# Minibinder design against S-adenosylmethionine tRNA ribosyltransferase

The target was a bacterial S-adenosylmethionine tRNA ribosyltransferase, possibly a single domain of it.

Target sequence: MGTLEDMVIAACVLEMARERGPGKTLCPSEVARRLDPEDWEPLMPRVRLAAAKLAAERKVRVTQQGVEVDPLLVSGPFRIGVVAAE

Starting minibinder: MDIEKIVTNLFKKYKGDVKKMQKEFYSILETQFGVKLNDYQKKLIDELFDFFKKKKASKRFIMSALIIIFRLIIEENKEQKQ

Computed backbone of the complex, before any changes:
């Protein structure tokens, strides 16, 4: 039931990470704003969860201050980026 | 082909008549883009329009989602050319 929204959010996370490219990152709010610029804040928990799931699948990197972290275990803002090409 | 314009016009033309919007969305994919939708893709589209009808997501989220799904479907079907 809720998996459709989560699939769309995950697809957006992947798209934006790839658009940003290696060596650059984006924050979860950028994803939320892309999906719904006028009502993005309610999407934030689902974007964070989508990023965590993609990181667990090794499809994106989640970092805090340049250090890879588990977004389910940390507090505070984190960044999303592509996985290194190798 | 500007997928964002296609989706935007869809919402302008039918003004919230979800049934007509859904039919036109399918028609564009199937006849204008020549896509053969599988059952999974159809379920995604149907559920997304149902979310819109039941107000489970904002109009802007639904528009963004339709653009993403459209793009993904088109890319998948380009691999099945011949």

All structures were computer models, and effects on binding were predicted from their interfaces rather than measured.

## Helix 3 and nearby binder positions

The first variant was L44F, in helix 3 of the binder, where the leucine packed against target M7. Of the two, the starting design and the variant, the better predicted binder was the starting design, which remained the template for further substitutions. The variant could not be placed on the target with confidence. Phenylalanine is also hydrophobic, so the shape of its ring may have been the difficulty.

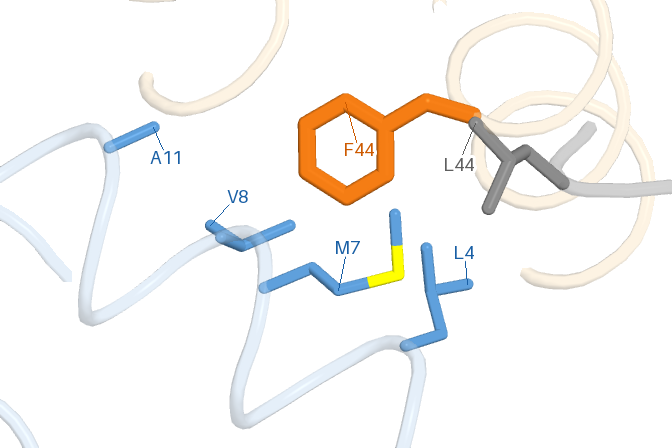
L44F is shown near target L4, M7, V8 and A11, with the old side chain gray, the new one orange and target residues blue. In every panel, a dashed line is a polar contact in that particular model; some don't hold up in repeat predictions, and the text doesn't count them.

I62F changed a helix 4 residue that made no steady contact with the target. Predicted affinity held about level, and the template was kept. F62 made no consistent contact either, and although binder R60 gained some packing against target D36, this brought no evident benefit.

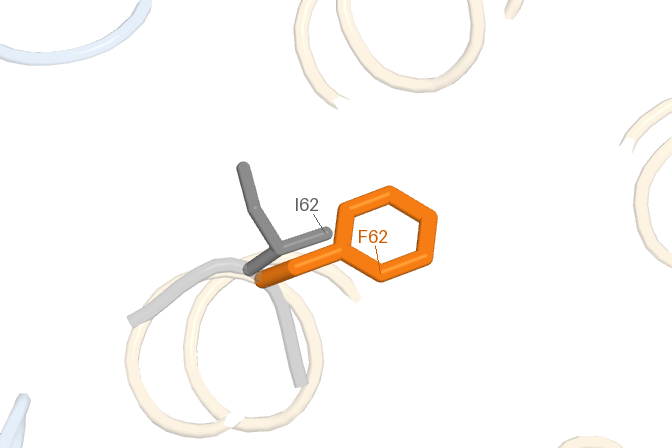
I62F is shown with no target residue close enough to be drawn.

I28A shortened a side chain in helix 2 that likewise had no regular partner on the target. The computed verdict was neutral, so the template stayed. A28 remained out of contact, while binder R60 lost its packing against target P37, which suggested that the arginine's hold there counted for little.

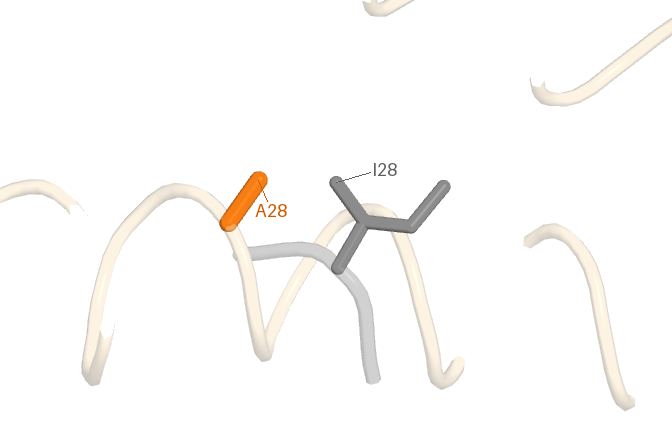
I28A is shown with no target residue near enough to appear.

## Helix 4 and the target's D36–E38 loop

L44N+S58D replaced the leucine on target M7 together with a binder loop serine that hydrogen-bonded to target D36. The pair tended to worsen binding in the prediction and was dropped. No reliable pose emerged. Asparagine offers a methionine little hydrophobic surface, and an aspartate at 58 could repel D36, so either substitution might have been responsible.

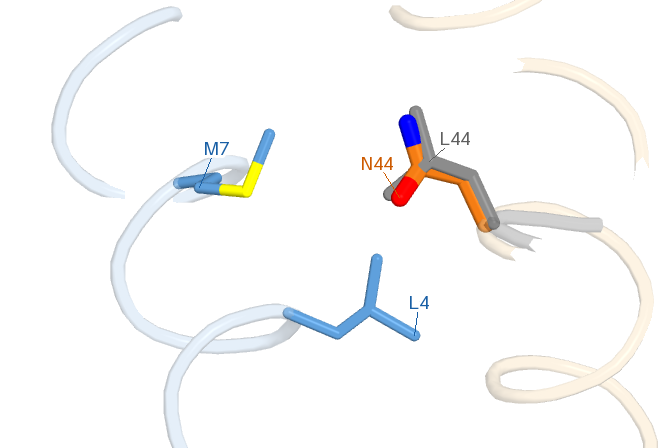
L44N is shown near target L4 and M7, with the variant laid onto the template's pose.

R60N lay near the start of helix 4, where the arginine packed against target P37. This variant was predicted to be strongly affinity-enhancing and became the template. N60 hydrogen-bonded to both D36 and E38 and packed against D36 and P37. An arginine might seem the natural partner for an acidic loop, but it had formed no salt bridge there. The short amide probably put its hydrogen-bonding groups at the right distance, with much less flexibility to give up on binding.

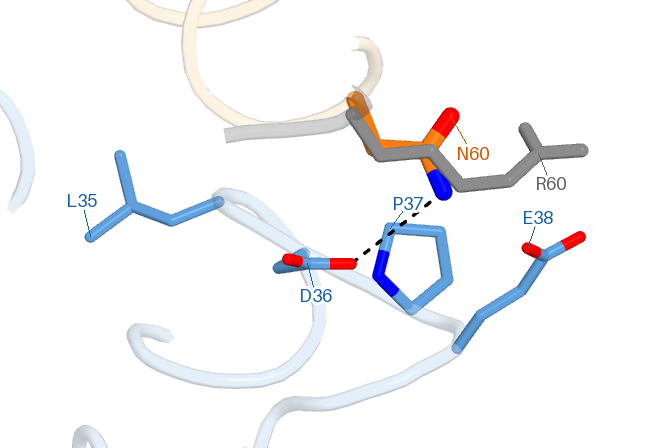
R60N is shown beside target L35, D36, P37 and E38.

L48R+S64F altered both binder helices at the interface. L48 packed on target L4, while S64 lay against L35 and hydrogen-bonded to the backbone of R34 and L35. In modelled binding the variant was severely impaired, and it was discarded. It had no dependable pose. A charge against L4 and a large ring close to the target backbone were both plausible causes, which this pairing could not separate.

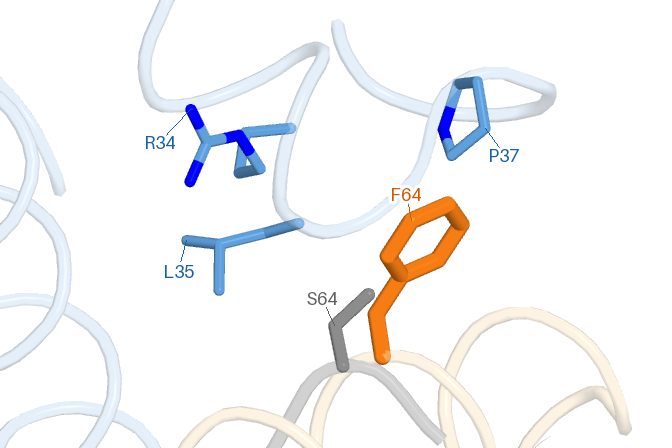
S64F is shown near target R34, L35 and P37, with the variant superposed on the template's pose.

S64I+I68W changed the same serine along with the isoleucine one turn further on, which packed against target C12. Between template and variant, the template was by far the better predicted binder and was retained. Again the complex could not be modelled confidently. Both substitutions added bulk to the same face of helix 4 and may have held it off the target.

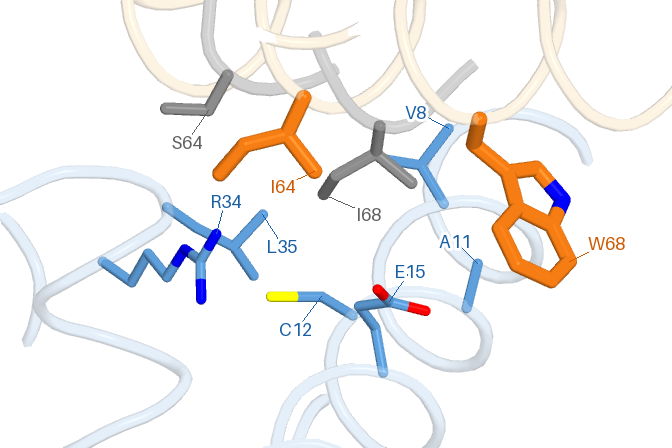
S64I and I68W are shown with target V8, A11, C12, E15, R34 and L35.

S64A simply removed the hydroxyl that bonded to the backbone of target R34 and L35. Predicted affinity improved, and the substitution was carried forward. A64 kept the packing on L35, and binder F61 picked up a contact with target I9. The serine's hydrogen bonds were apparently dispensable, perhaps because they barely repaid the cost of taking the hydroxyl out of water. Alanine also favors helix, and a preference for a small residue here would fit both earlier variants with bulk at 64.

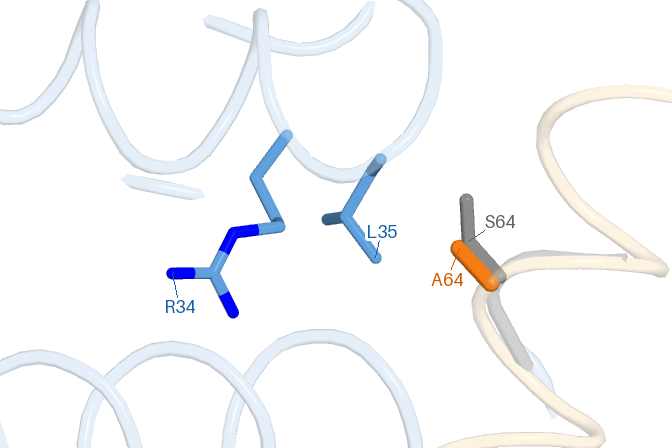
S64A is shown next to target R34 and L35.

S58H+N60L replaced the serine bonded to target D36 and the asparagine bonded to D36 and E38. The computed verdict was strongly unfavorable, and the template stood. The variant found no convincing position on the target. Leucine is close to asparagine in size, but its side chain cannot hydrogen-bond, so the acidic loop probably lost a polar partner. The larger histidine at 58 may have added to the problem.

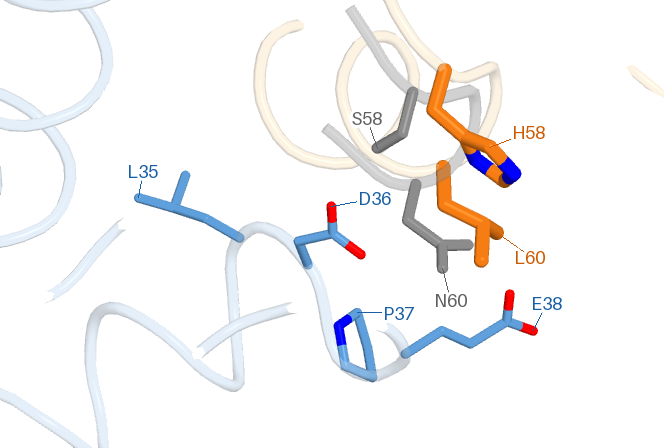
N60L and S58H are shown with target L35, D36, P37 and E38.

## Along the target's first helix and back to the loop

I69T+L72K lay further along binder helix 4, where I69 packed on target M7 and L72 only grazed A11. In the model this pair worsened binding greatly, and it was set aside. Its placement was uncertain. Both substitutions made a hydrophobic patch more polar, which could have weakened packing against the target or within the binder itself.

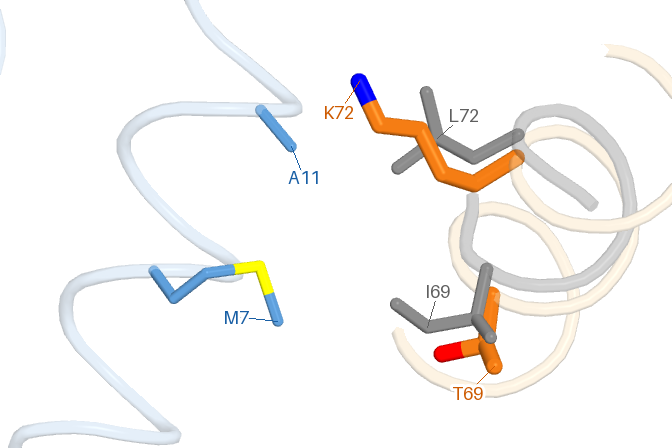
L72K and I69T are shown near target M7 and A11, with the variant laid onto the template's pose.

L44W returned to the helix 3 leucine that rested on target M7. The variant was predicted to be affinity-enhancing and became the new template. W44 packed against both L4 and M7, and binder L72 now also reached M7, while F51 lost a contact with L4 and F61 lost the one with I9. The broad indole probably helped by spanning two hydrophobic side chains a helical turn apart. Size or aromaticity alone was no explanation, since phenylalanine had done worse than leucine, albeit in an earlier template. The contacts did not reveal why the two rings differed.

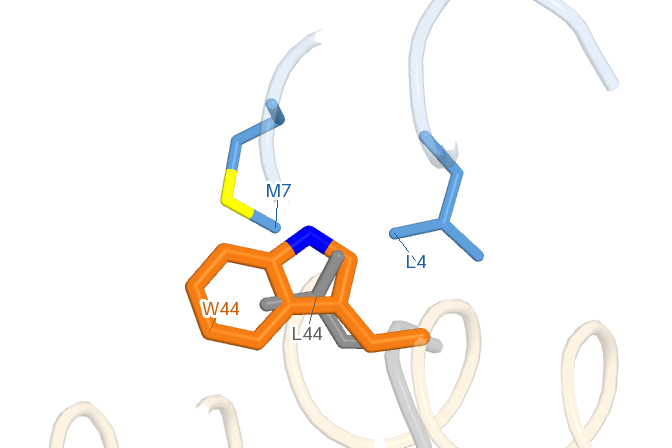
L44W is shown against target L4 and M7.

N60Q added one methylene to the binder asparagine that bonded to target D36 and E38. Predicted binding was heavily impaired, so asparagine stayed. Q60 still packed on D36 and P37 and bonded to E38, but the hydrogen bond to D36 was gone. Because the amide itself was unchanged, this pointed to reach as the critical feature: the longer side chain apparently could not engage both acidic residues at once.

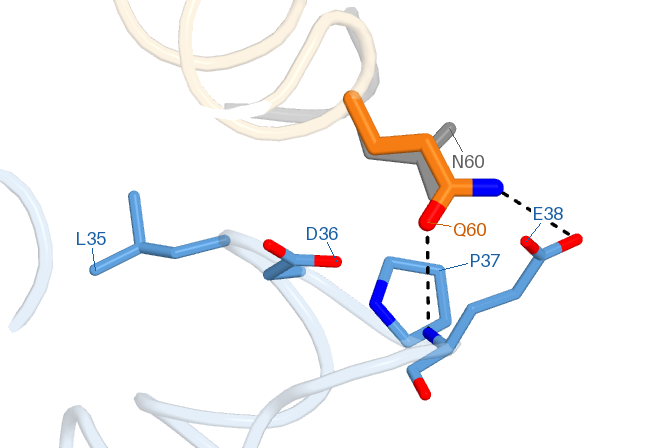
N60Q is shown beside target L35, D36, P37 and E38.

N60L+R71K changed that asparagine together with the helix 4 arginine that packed against target E15 and formed a salt bridge with it. Of the two designs, the template was expected to bind far better, and it was kept. The variant yielded no trustworthy pose. Given the sensitivity of position 60, losing the amide may have been enough, so this said little about whether lysine could serve at 71.

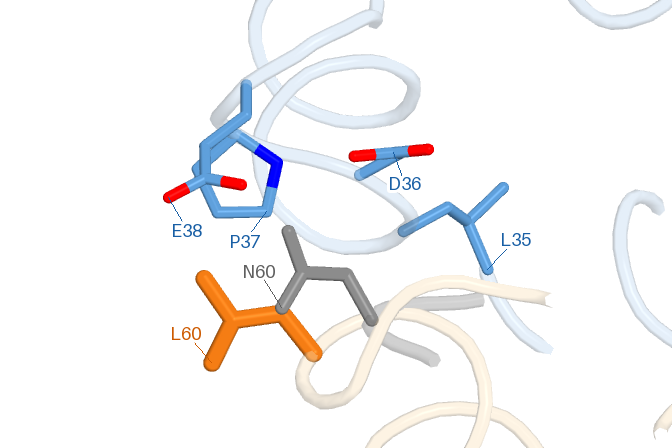
N60L is shown near target L35, D36, P37 and E38, with the variant placed in the template's pose.

## Helix 3 and the target's N-terminus

L48V+L72G trimmed two binder leucines, the first packed on target L4 and the second on M7. Predicted affinity declined sharply, and neither substitution was kept. V48 still touched L4, but G72 had no steady contact and W44 lost its packing on L4. Binder F51 and F61 regained their contacts with L4 and I9, evidently without compensating. Thinner hydrophobic packing was a likely cause, and glycine may also have destabilized helix 4.

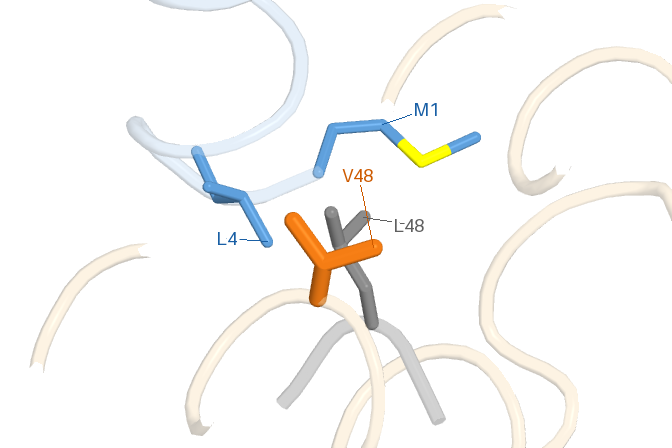
L48V is shown near target M1 and L4.

F51K+N77D replaced a helix 3 phenylalanine that packed on target M1 and a helix 4 asparagine with no steady target contact. The computed verdict was favorable, and both substitutions entered the template. K51 packed along target E5 and formed a salt bridge with it, while D77 remained out of contact. Exchanging a ring at the probably mobile chain end for a charge pair was the likelier source of the gain, although neither substitution was tested alone.

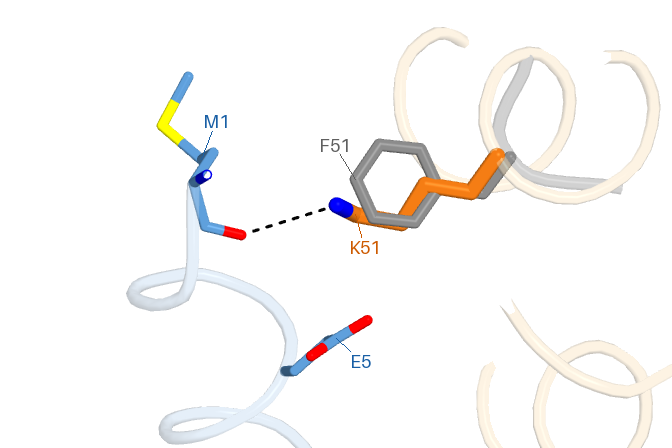
F51K is shown with target M1 and E5.

L48N put a polar side chain of similar size in place of the binder leucine on target L4. It was predicted to worsen binding greatly, leaving the template unchanged. No well-defined complex was obtained. As a lone substitution, it gave the clearest sign that position 48 needed its hydrophobic packing, consistent with the paired variants that had carried arginine or valine there.

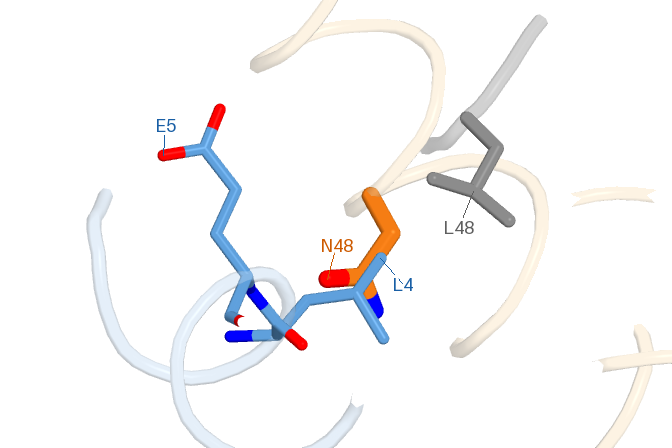
L48N is shown near target L4 and E5, with the variant laid onto the template's pose.

## The resulting interface

The best design overall carried L44W+F51K+R60N+S64A+N77D. It was predicted to bind far better than the starting design, with a confidently modelled interface.

Final sequence: MDIEKIVTNLFKKYKGDVKKMQKEFYSILETQFGVKLNDYQKKWIDELFDKFKKKKASKNFIMAALIIIFRLIIEEDKEQKQ

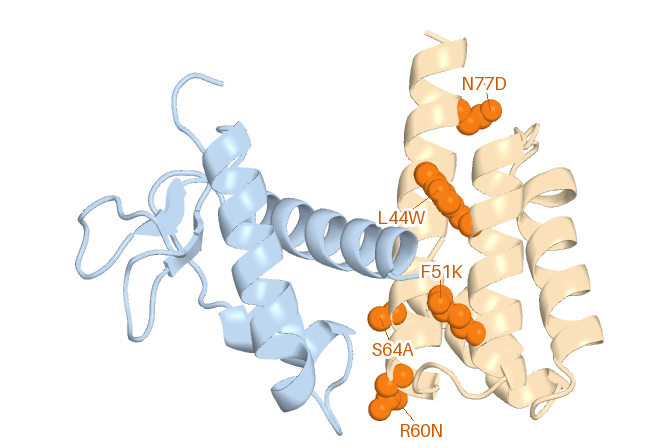
The whole final complex is shown with the target pale blue, the binder pale orange and the side chains that differ from the start as orange spheres.

The predictions favored hydrophobic packing along the target's first helix. Tryptophan at binder position 44 covered L4 and M7, and leucine at 48 packed on L4, as did E47. From helix 4, A65 met target V8 and I68 met C12, while F61 lay against E5, L35 and L43. Positions 61 and 65 were never varied, so their preferences remained untested.

Around that core, the models favored polar partners for the target's acidic residues: lysine at 51 for E5, arginine at 71 for E15, serine at 58 for D36 and, most clearly, asparagine at 60 to bridge D36 and E38. At 64, against L35, they preferred a small nonpolar side chain.

The predictions argued against longer side chains at 60, a polar residue at 48 and phenylalanine at 44. On the weaker evidence of paired substitutions, they also disfavored leucine at 60, bulk at 64 and 68, replacing the serine at 58, and giving up hydrophobic side chains at 69 and 72.